# Swap by swap: a minibinder for an IDEAL domain-containing protein

The target is an IDEAL domain-containing protein from Bacillaceae.

Target sequence: MPTYDEWQVTYKETAIREIQKYFRIYQIGNVSEGVLEAGSARIAQQAERIDDHTFASLLEQISRSLAANEIQDVRNKYYELEQLPI

Starting binder: SYKKRMIEELEEMAKKLPPEQRIFLEDMVDRAKFMYENFGSIDDPEINELIEDEIIEIREILKKALH

Folding the sequences together gives this model.
Amino acid sequence: MPTYDEWQVTYKETAIREIQKYFRIYQIGNVSEGVLEAGSARIAQQAERIDDHTFASLLEQISRSLAANEIQDVRNKYYELEQLPI
Amino acid sequence: SYKKRMIEELEEMAKKLPPEQRIFLEDMVDRAKFMYENFGSIDDPEINELIEDEIIEIREILKKALH
């Protein structure tokens, strides 16, 4: 059975992959402002469950940039997030 | 539908876990549900694959936690 710390690592890994999926969906289709806001809220909720403050802070920044439809900033921050030690 | 039934299966699996693990796993199941509810109506095979990949990924995580 995974420990709490192992779940923290798994949770961070899945958060990275989820953001990558949002990126791909944005490139393919027209995403409404309502869906952008809902996705932003999901990312912010993930940040609340992560003990790693550096990782969580970057997720919160990604959430705000996504809600503002600043996609280049989301991309840049995603690359930063992907490089953080888990 | 097929994806809806898979998500319902994930919800059932998450209920079998101890409370200390549920906080992460129920949130992960909610992510799959969110993707299905918000993107599932878009008729695009790549988007459908992305939703399916999310569901399968979470199912494998739940299987490991239950095993």

Every structure and binding outcome here is computed from a modelled interface, not measured.

## Mutant 1: E46W

For the E46W mutant, predicted affinity declines. In the starting binder, Glu46 on helix 3 lies against the target's Arg24 and Ile28 and forms a salt bridge with the arginine. Tryptophan touches both residues but cannot pair with the charge, and its larger surface apparently does not make up the loss. Glu46 stays.

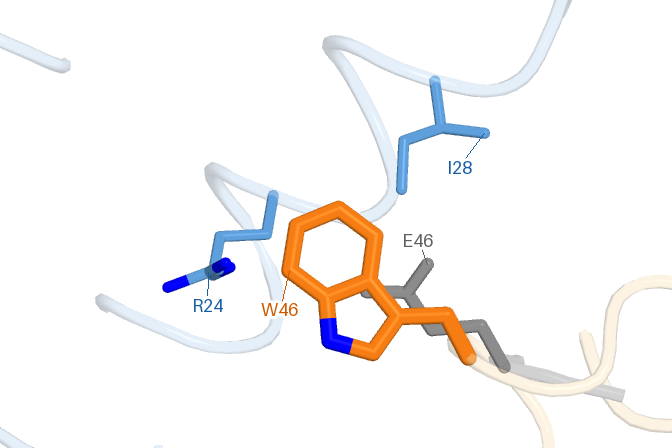
E46W beside target Arg24 and Ile28, with the old side chain in gray, the new one in orange and the target's residues in blue. In every panel, a dashed line is a polar contact in that particular model; the text goes by what most predictions agree on, which may be fewer bonds.

## Mutant 2: Q21F and L50Y

With Q21F and L50Y, the binder is predicted to rank below the starting design. Phe21 meets the target's Met1 and Trp7, as glutamine did. Tyr50 keeps leucine's contacts with target Lys21 and Arg24 but loses Ile25. That missing hydrophobic contact is a plausible cause, though the two swaps cannot be judged separately. Neither is kept.

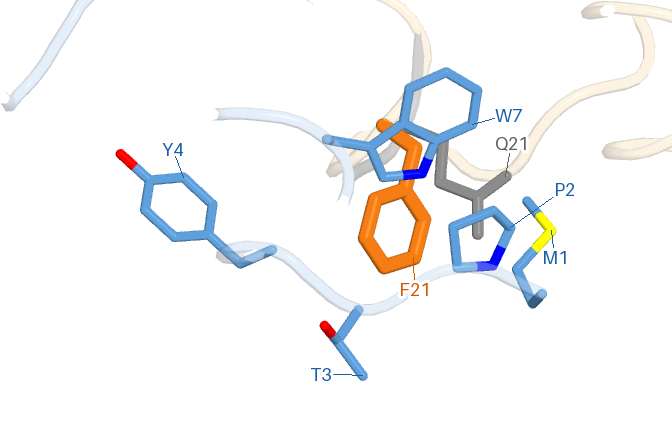
Q21F near target Met1, Tyr4 and Trp7.

## Mutant 3: E54K

The E54K mutant shows improved binding in the model. Glu54, on the binder's helix 3, forms a salt bridge with target Lys21 but also sits near the negative charge of target Glu18. Lysine rests against both and pairs with Glu18 instead. Turning that repulsion into attraction probably explains the gain, which comes even though binder Asp27 loses its bonds to target Arg42. This becomes the best design so far.

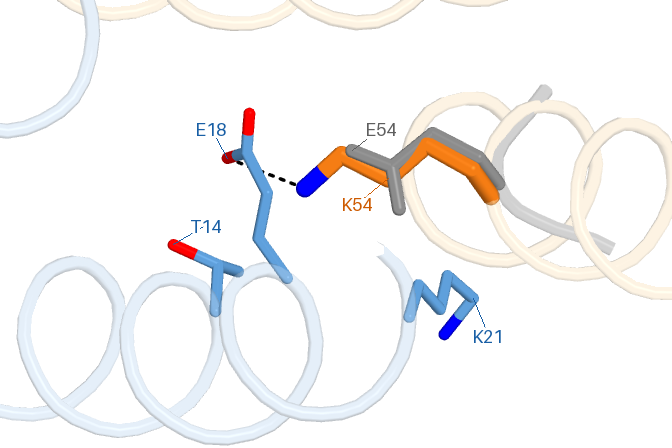
E54K with target Thr14, Glu18 and Lys21.

## Mutant 4: K54Y

The next swap is K54Y, and predicted binding is diminished. Tyrosine still lies against the target's Glu18 and Lys21, but the salt bridge to Glu18 is gone, and this ring seems to offer too little in exchange. The binder keeps Lys54.

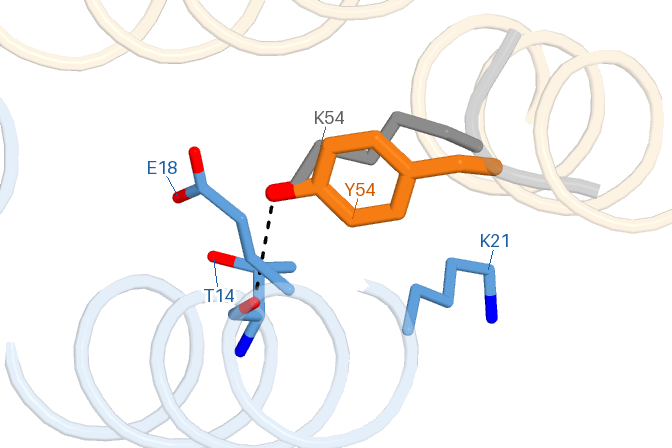
K54Y with target Thr14, Glu18 and Lys21.

## Mutant 5: L50W

For L50W, computed affinity falls sharply. In the best design so far, Leu50 nestles against the target's Lys21 and Ile25. The mutant cannot be placed reliably on the target, so there are no new contacts to inspect. A reasonable guess is that tryptophan is too bulky for this spot, and the swap is dropped.

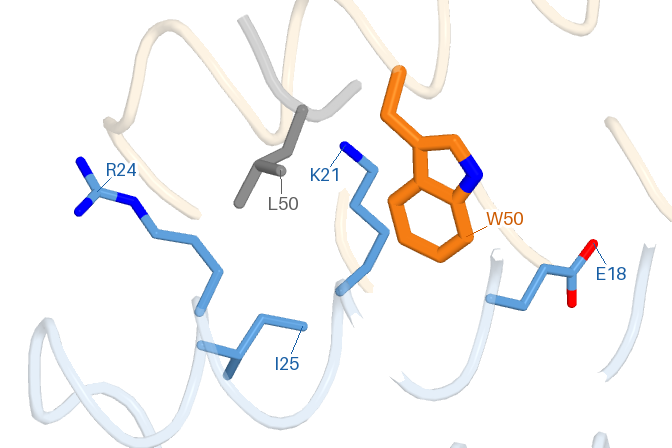
L50W among target Glu18, Lys21, Arg24 and Ile25.

## Mutant 6: R31M and I61M

With R31M and I61M, the binder is expected to rank far below the best design so far. Binder Arg31 hydrogen-bonds to target Thr14 and pairs with Glu18, while binder Ile61 sits against target Trp7 and Thr10. Methionine removes the charge from the first position and the branched shape from the second. No dependable bound structure emerges to suggest which change matters, and both are discarded.

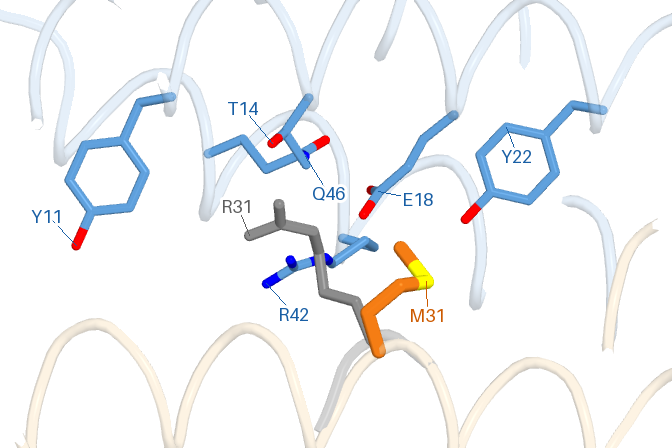
R31M surrounded by target residues including Thr14, Glu18, Arg42 and Gln46.

## Mutant 7: P18I and F24H

The mutant carrying P18I and F24H shows greatly reduced predicted binding, and its position on the target is uncertain. Before the swaps, Pro18 in a binder loop only grazes target Met1, while Phe24 on helix 2 leans on target Tyr11. A more polar histidine may suit that aromatic neighbour poorly, or losing proline may loosen the loop. Neither swap goes forward.

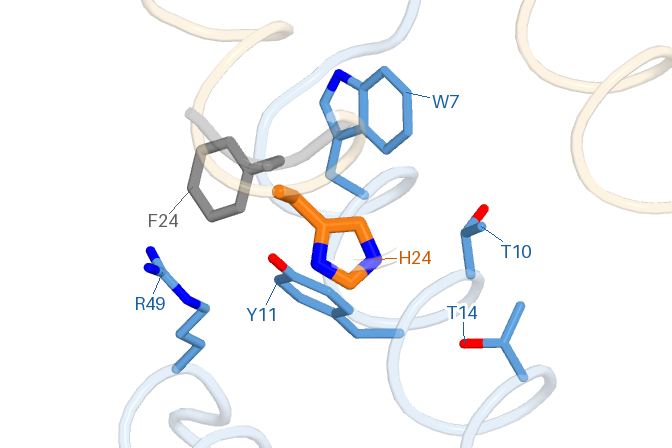
F24H, overlaid on the earlier design's pose, near target Trp7, Tyr11 and Arg49.

## Mutant 8: I61E

Next comes I61E, and modelled binding is severely weakened. The binder's Ile61 normally covers part of target Trp7 and Thr10; with glutamate, no convincing complex forms. Because the swap stands alone, it points directly at this position, where burying a charge against a largely nonpolar patch is probably costly. Ile61 is retained.

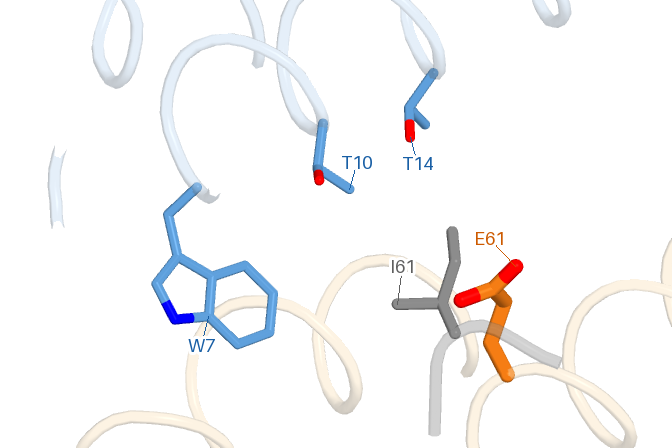
I61E beside target Trp7, Thr10 and Thr14.

## Mutant 9: K54W

For the K54W mutant, predicted affinity holds about steady. Tryptophan gives up the salt bridge to target Glu18, but stays against Glu18 and Lys21 and also reaches Thr14, which tyrosine did not. The broader packing may compensate for the missing charge. With no clear gain, Lys54 remains.

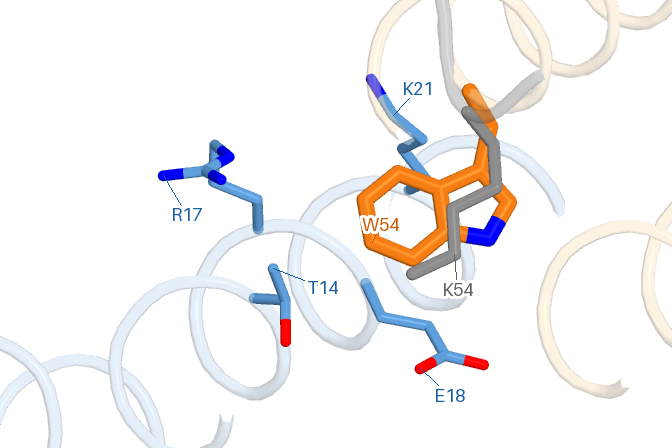
K54W with target Thr14, Arg17, Glu18 and Lys21.

## Mutant 10: D27K

With D27K, the binder's predicted rank drops far below the best design so far. Asp27, on helix 2, hydrogen-bonds to the target's Tyr11 and forms a salt bridge with its Arg49. The mutant has no trustworthy docked arrangement, but lysine would bring a positive charge toward that arginine, so repulsion is a likely explanation. The swap is rejected.

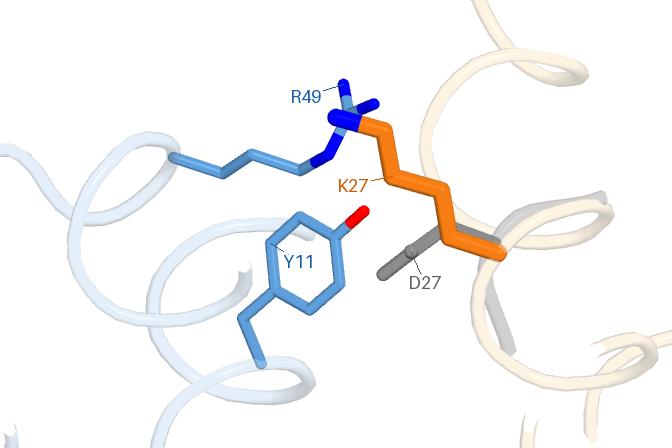
D27K, overlaid on the earlier design's pose, beside target Tyr11 and Arg49.

## Mutant 11: E57I and A65L

The mutant with E57I and A65L shows much poorer computed binding, and the model cannot settle on a placement. On the binder's helix 3, Glu57 pairs with target Arg17 and touches Thr14, while Ala65 sits against target Trp7. Isoleucine cannot keep the salt bridge, and leucine may crowd the tryptophan. Either could be responsible, and both are left behind.

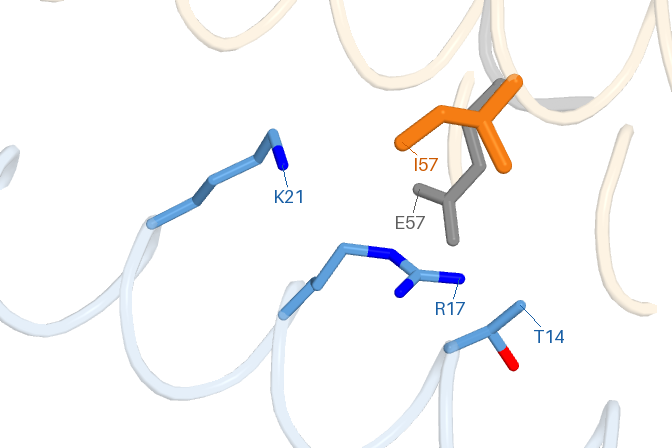
E57I, overlaid on the earlier design's pose, near target Thr14, Arg17 and Lys21.

## Mutant 12: R31H and F34Y

R31H and F34Y come together, and predicted binding is greatly diminished. His31 hydrogen-bonds to target Glu18 and Tyr22, replacing arginine's bond to Thr14 and salt bridge to Glu18. Binder Phe34 spreads across target Tyr22, Ala38, Gly39 and Arg42, whereas Tyr34 keeps only Ala38. The added hydroxyl may push the ring out of a snug site, although the pairing prevents a firm assignment. Neither swap is adopted.

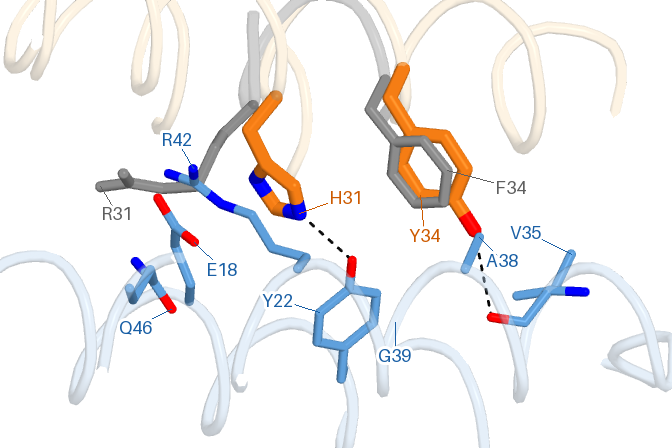
R31H and F34Y with target residues including Glu18, Tyr22, Ala38, Gly39 and Arg42.

## Mutant 13: E20V and D30W

For E20V with D30W, expected affinity is about unchanged. Binder Glu20 only brushes target Met1, and valine makes no lasting contact. At binder position 30, a salt bridge to target Arg42 gives way to tryptophan resting against the same residue, perhaps an even trade. The best design so far stays as it is.

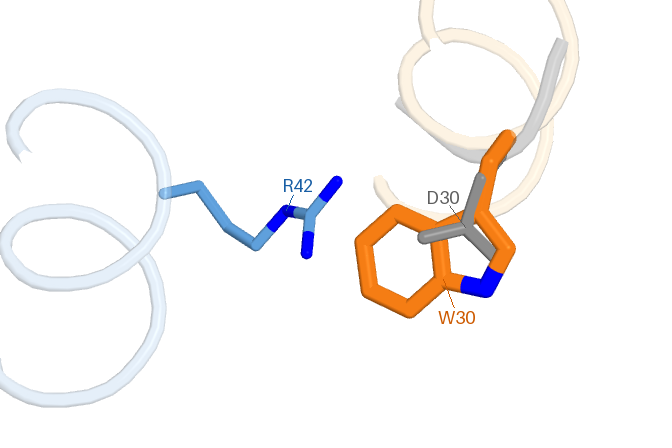
D30W next to target Arg42.

## Mutant 14: D27L

With D27L, the binder is predicted to rank below the best design so far. Leucine lies against the target's Gln46 and Arg49 but loses aspartate's hydrogen bond to Tyr11 and salt bridge to Arg49. In this setting, the new packing seems not to repay those polar contacts, so the swap is not taken.

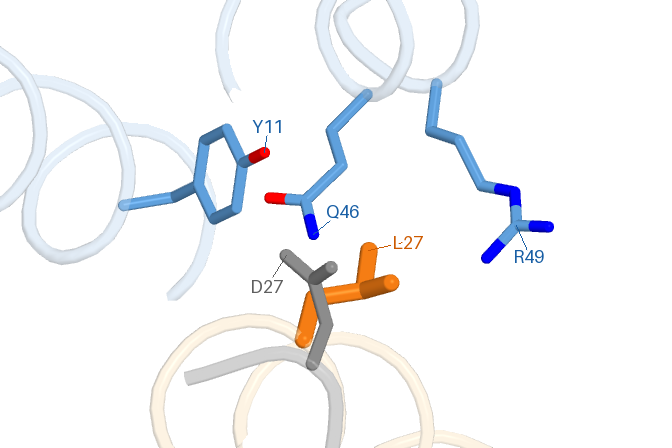
D27L with target Tyr11, Gln46 and Arg49.

## Mutant 15: R31G

The R31G mutant shows stronger predicted binding. Glycine surrenders arginine's bonds to target Thr14 and Glu18 and only skims Glu18, Tyr22 and Arg42. One helical turn away, however, binder Asp27 regains a salt bridge and a backbone hydrogen bond with target Arg42, and binder Phe24 reaches target Arg49.

Removing a long, positive side chain may let helix 2 settle better against this arginine-rich surface. It also suggests that losing arginine's bonds does not by itself explain mutants 6 and 12. R31G joins E54K in the best design so far.

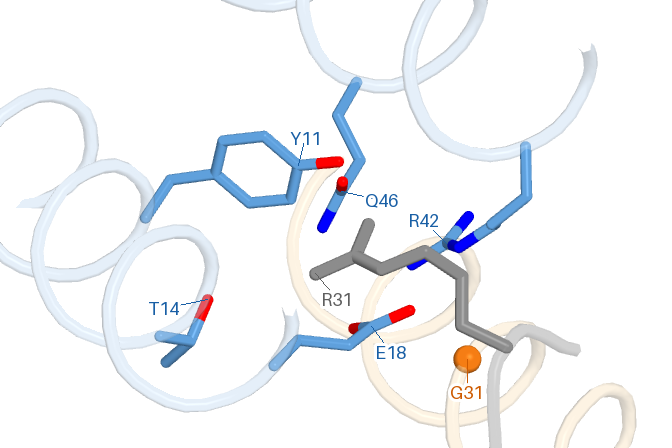
R31G among target Tyr11, Thr14, Glu18, Arg42 and Gln46.

## Mutant 16: A14V and D27L

The swaps are A14V and D27L, and modelled binding is enhanced. Binder position 14, on helix 1, has no persistent target contact as either alanine or valine. Leu27 loses aspartate's salt bridges and side-chain hydrogen bonds, but keeps the backbone hydrogen bond with target Arg42 and fits against Tyr11, Gln45 and Arg49.

In mutant 14, with Arg31 present, leucine had neither that backbone bond nor the Tyr11 contact. Gly31 may give it room to seat properly, though Val14 could also contribute from within the binder. Both swaps are carried forward.

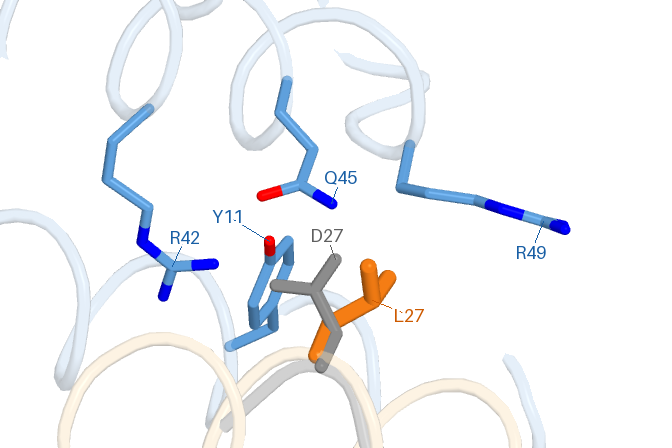
D27L with target Tyr11, Arg42, Gln45 and Arg49.

## Mutant 17: L50E

For L50E, predicted affinity declines. Glutamate keeps leucine's contacts with target Lys21 and Ile25 and adds salt bridges to Lys21 and Arg24, while binder Glu46 loses its own bridge to Arg24. The glutamates may compete for that arginine, and a charge beside hydrophobic Ile25 probably pays a price for shedding water. Leu50 stays.

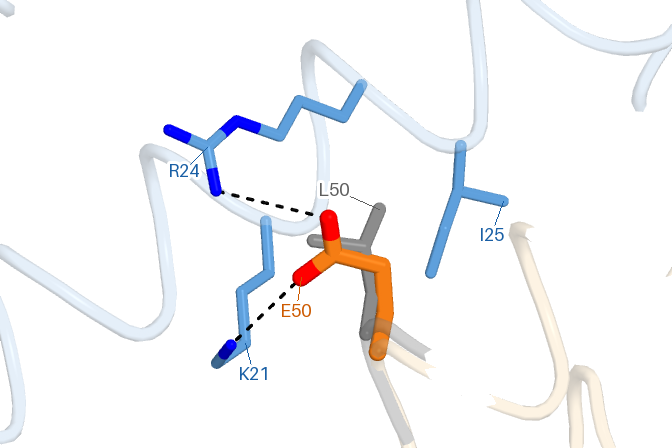
L50E beside target Lys21, Arg24 and Ile25.

## The final design

The best design overall is mutant 16, which carries A14V, D27L, R31G and E54K. It is predicted to bind far better than the starting design, and its interface is modelled with confidence.

Final sequence: SYKKRMIEELEEMVKKLPPEQRIFLELMVDGAKFMYENFGSIDDPEINELIEDKIIEIREILKKALH

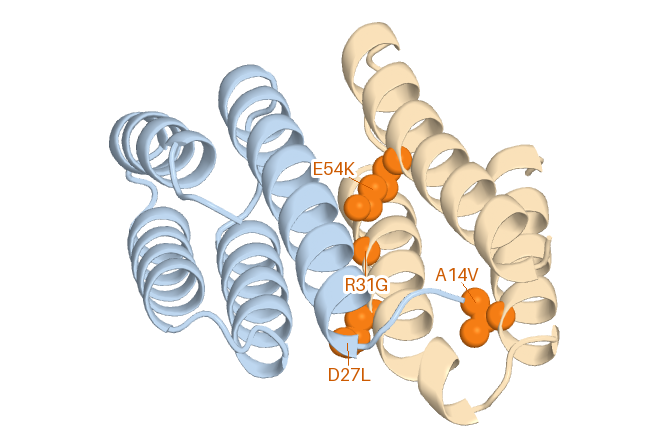
The whole final complex, with the target in pale blue, the binder in pale orange and the side chains that differ from the start as orange spheres.

## What this target wants from a binder

The predictions favor a largely hydrophobic face on binder helices 2 and 3. Phe24 and Met28 cover the target's Trp7 and Tyr11, with binder Leu25, Ile61 and Ala65 also gathered around Trp7. Binder Phe34, Met35 and Phe39 surround target Tyr22, and binder Ile47 and Leu50 meet target Ile25. Single swaps support medium-sized aliphatic side chains at positions 50 and 61; the case for the others rests on modelled contacts or paired swaps.

Along helix 3, the predictions favor complementary charges: binder Glu46 for target Arg24, Lys54 for target Glu18 and, less certainly, Glu57 for target Arg17. Tryptophan serves about as well at position 54, whereas glutamate and tyrosine do worse. On helix 2, glycine is preferred to arginine at position 31. Position 27 depends on its surroundings, with aspartate ahead alongside Arg31, and leucine ahead when introduced with Val14 into the Gly31 design.

The computed outcomes argue against lysine at binder position 27, tryptophan at 46 or 50, and glutamate at 50 or 61. They favor a close fit over simply accumulating salt bridges, and suggest retesting a rejected swap once a neighbouring residue has changed.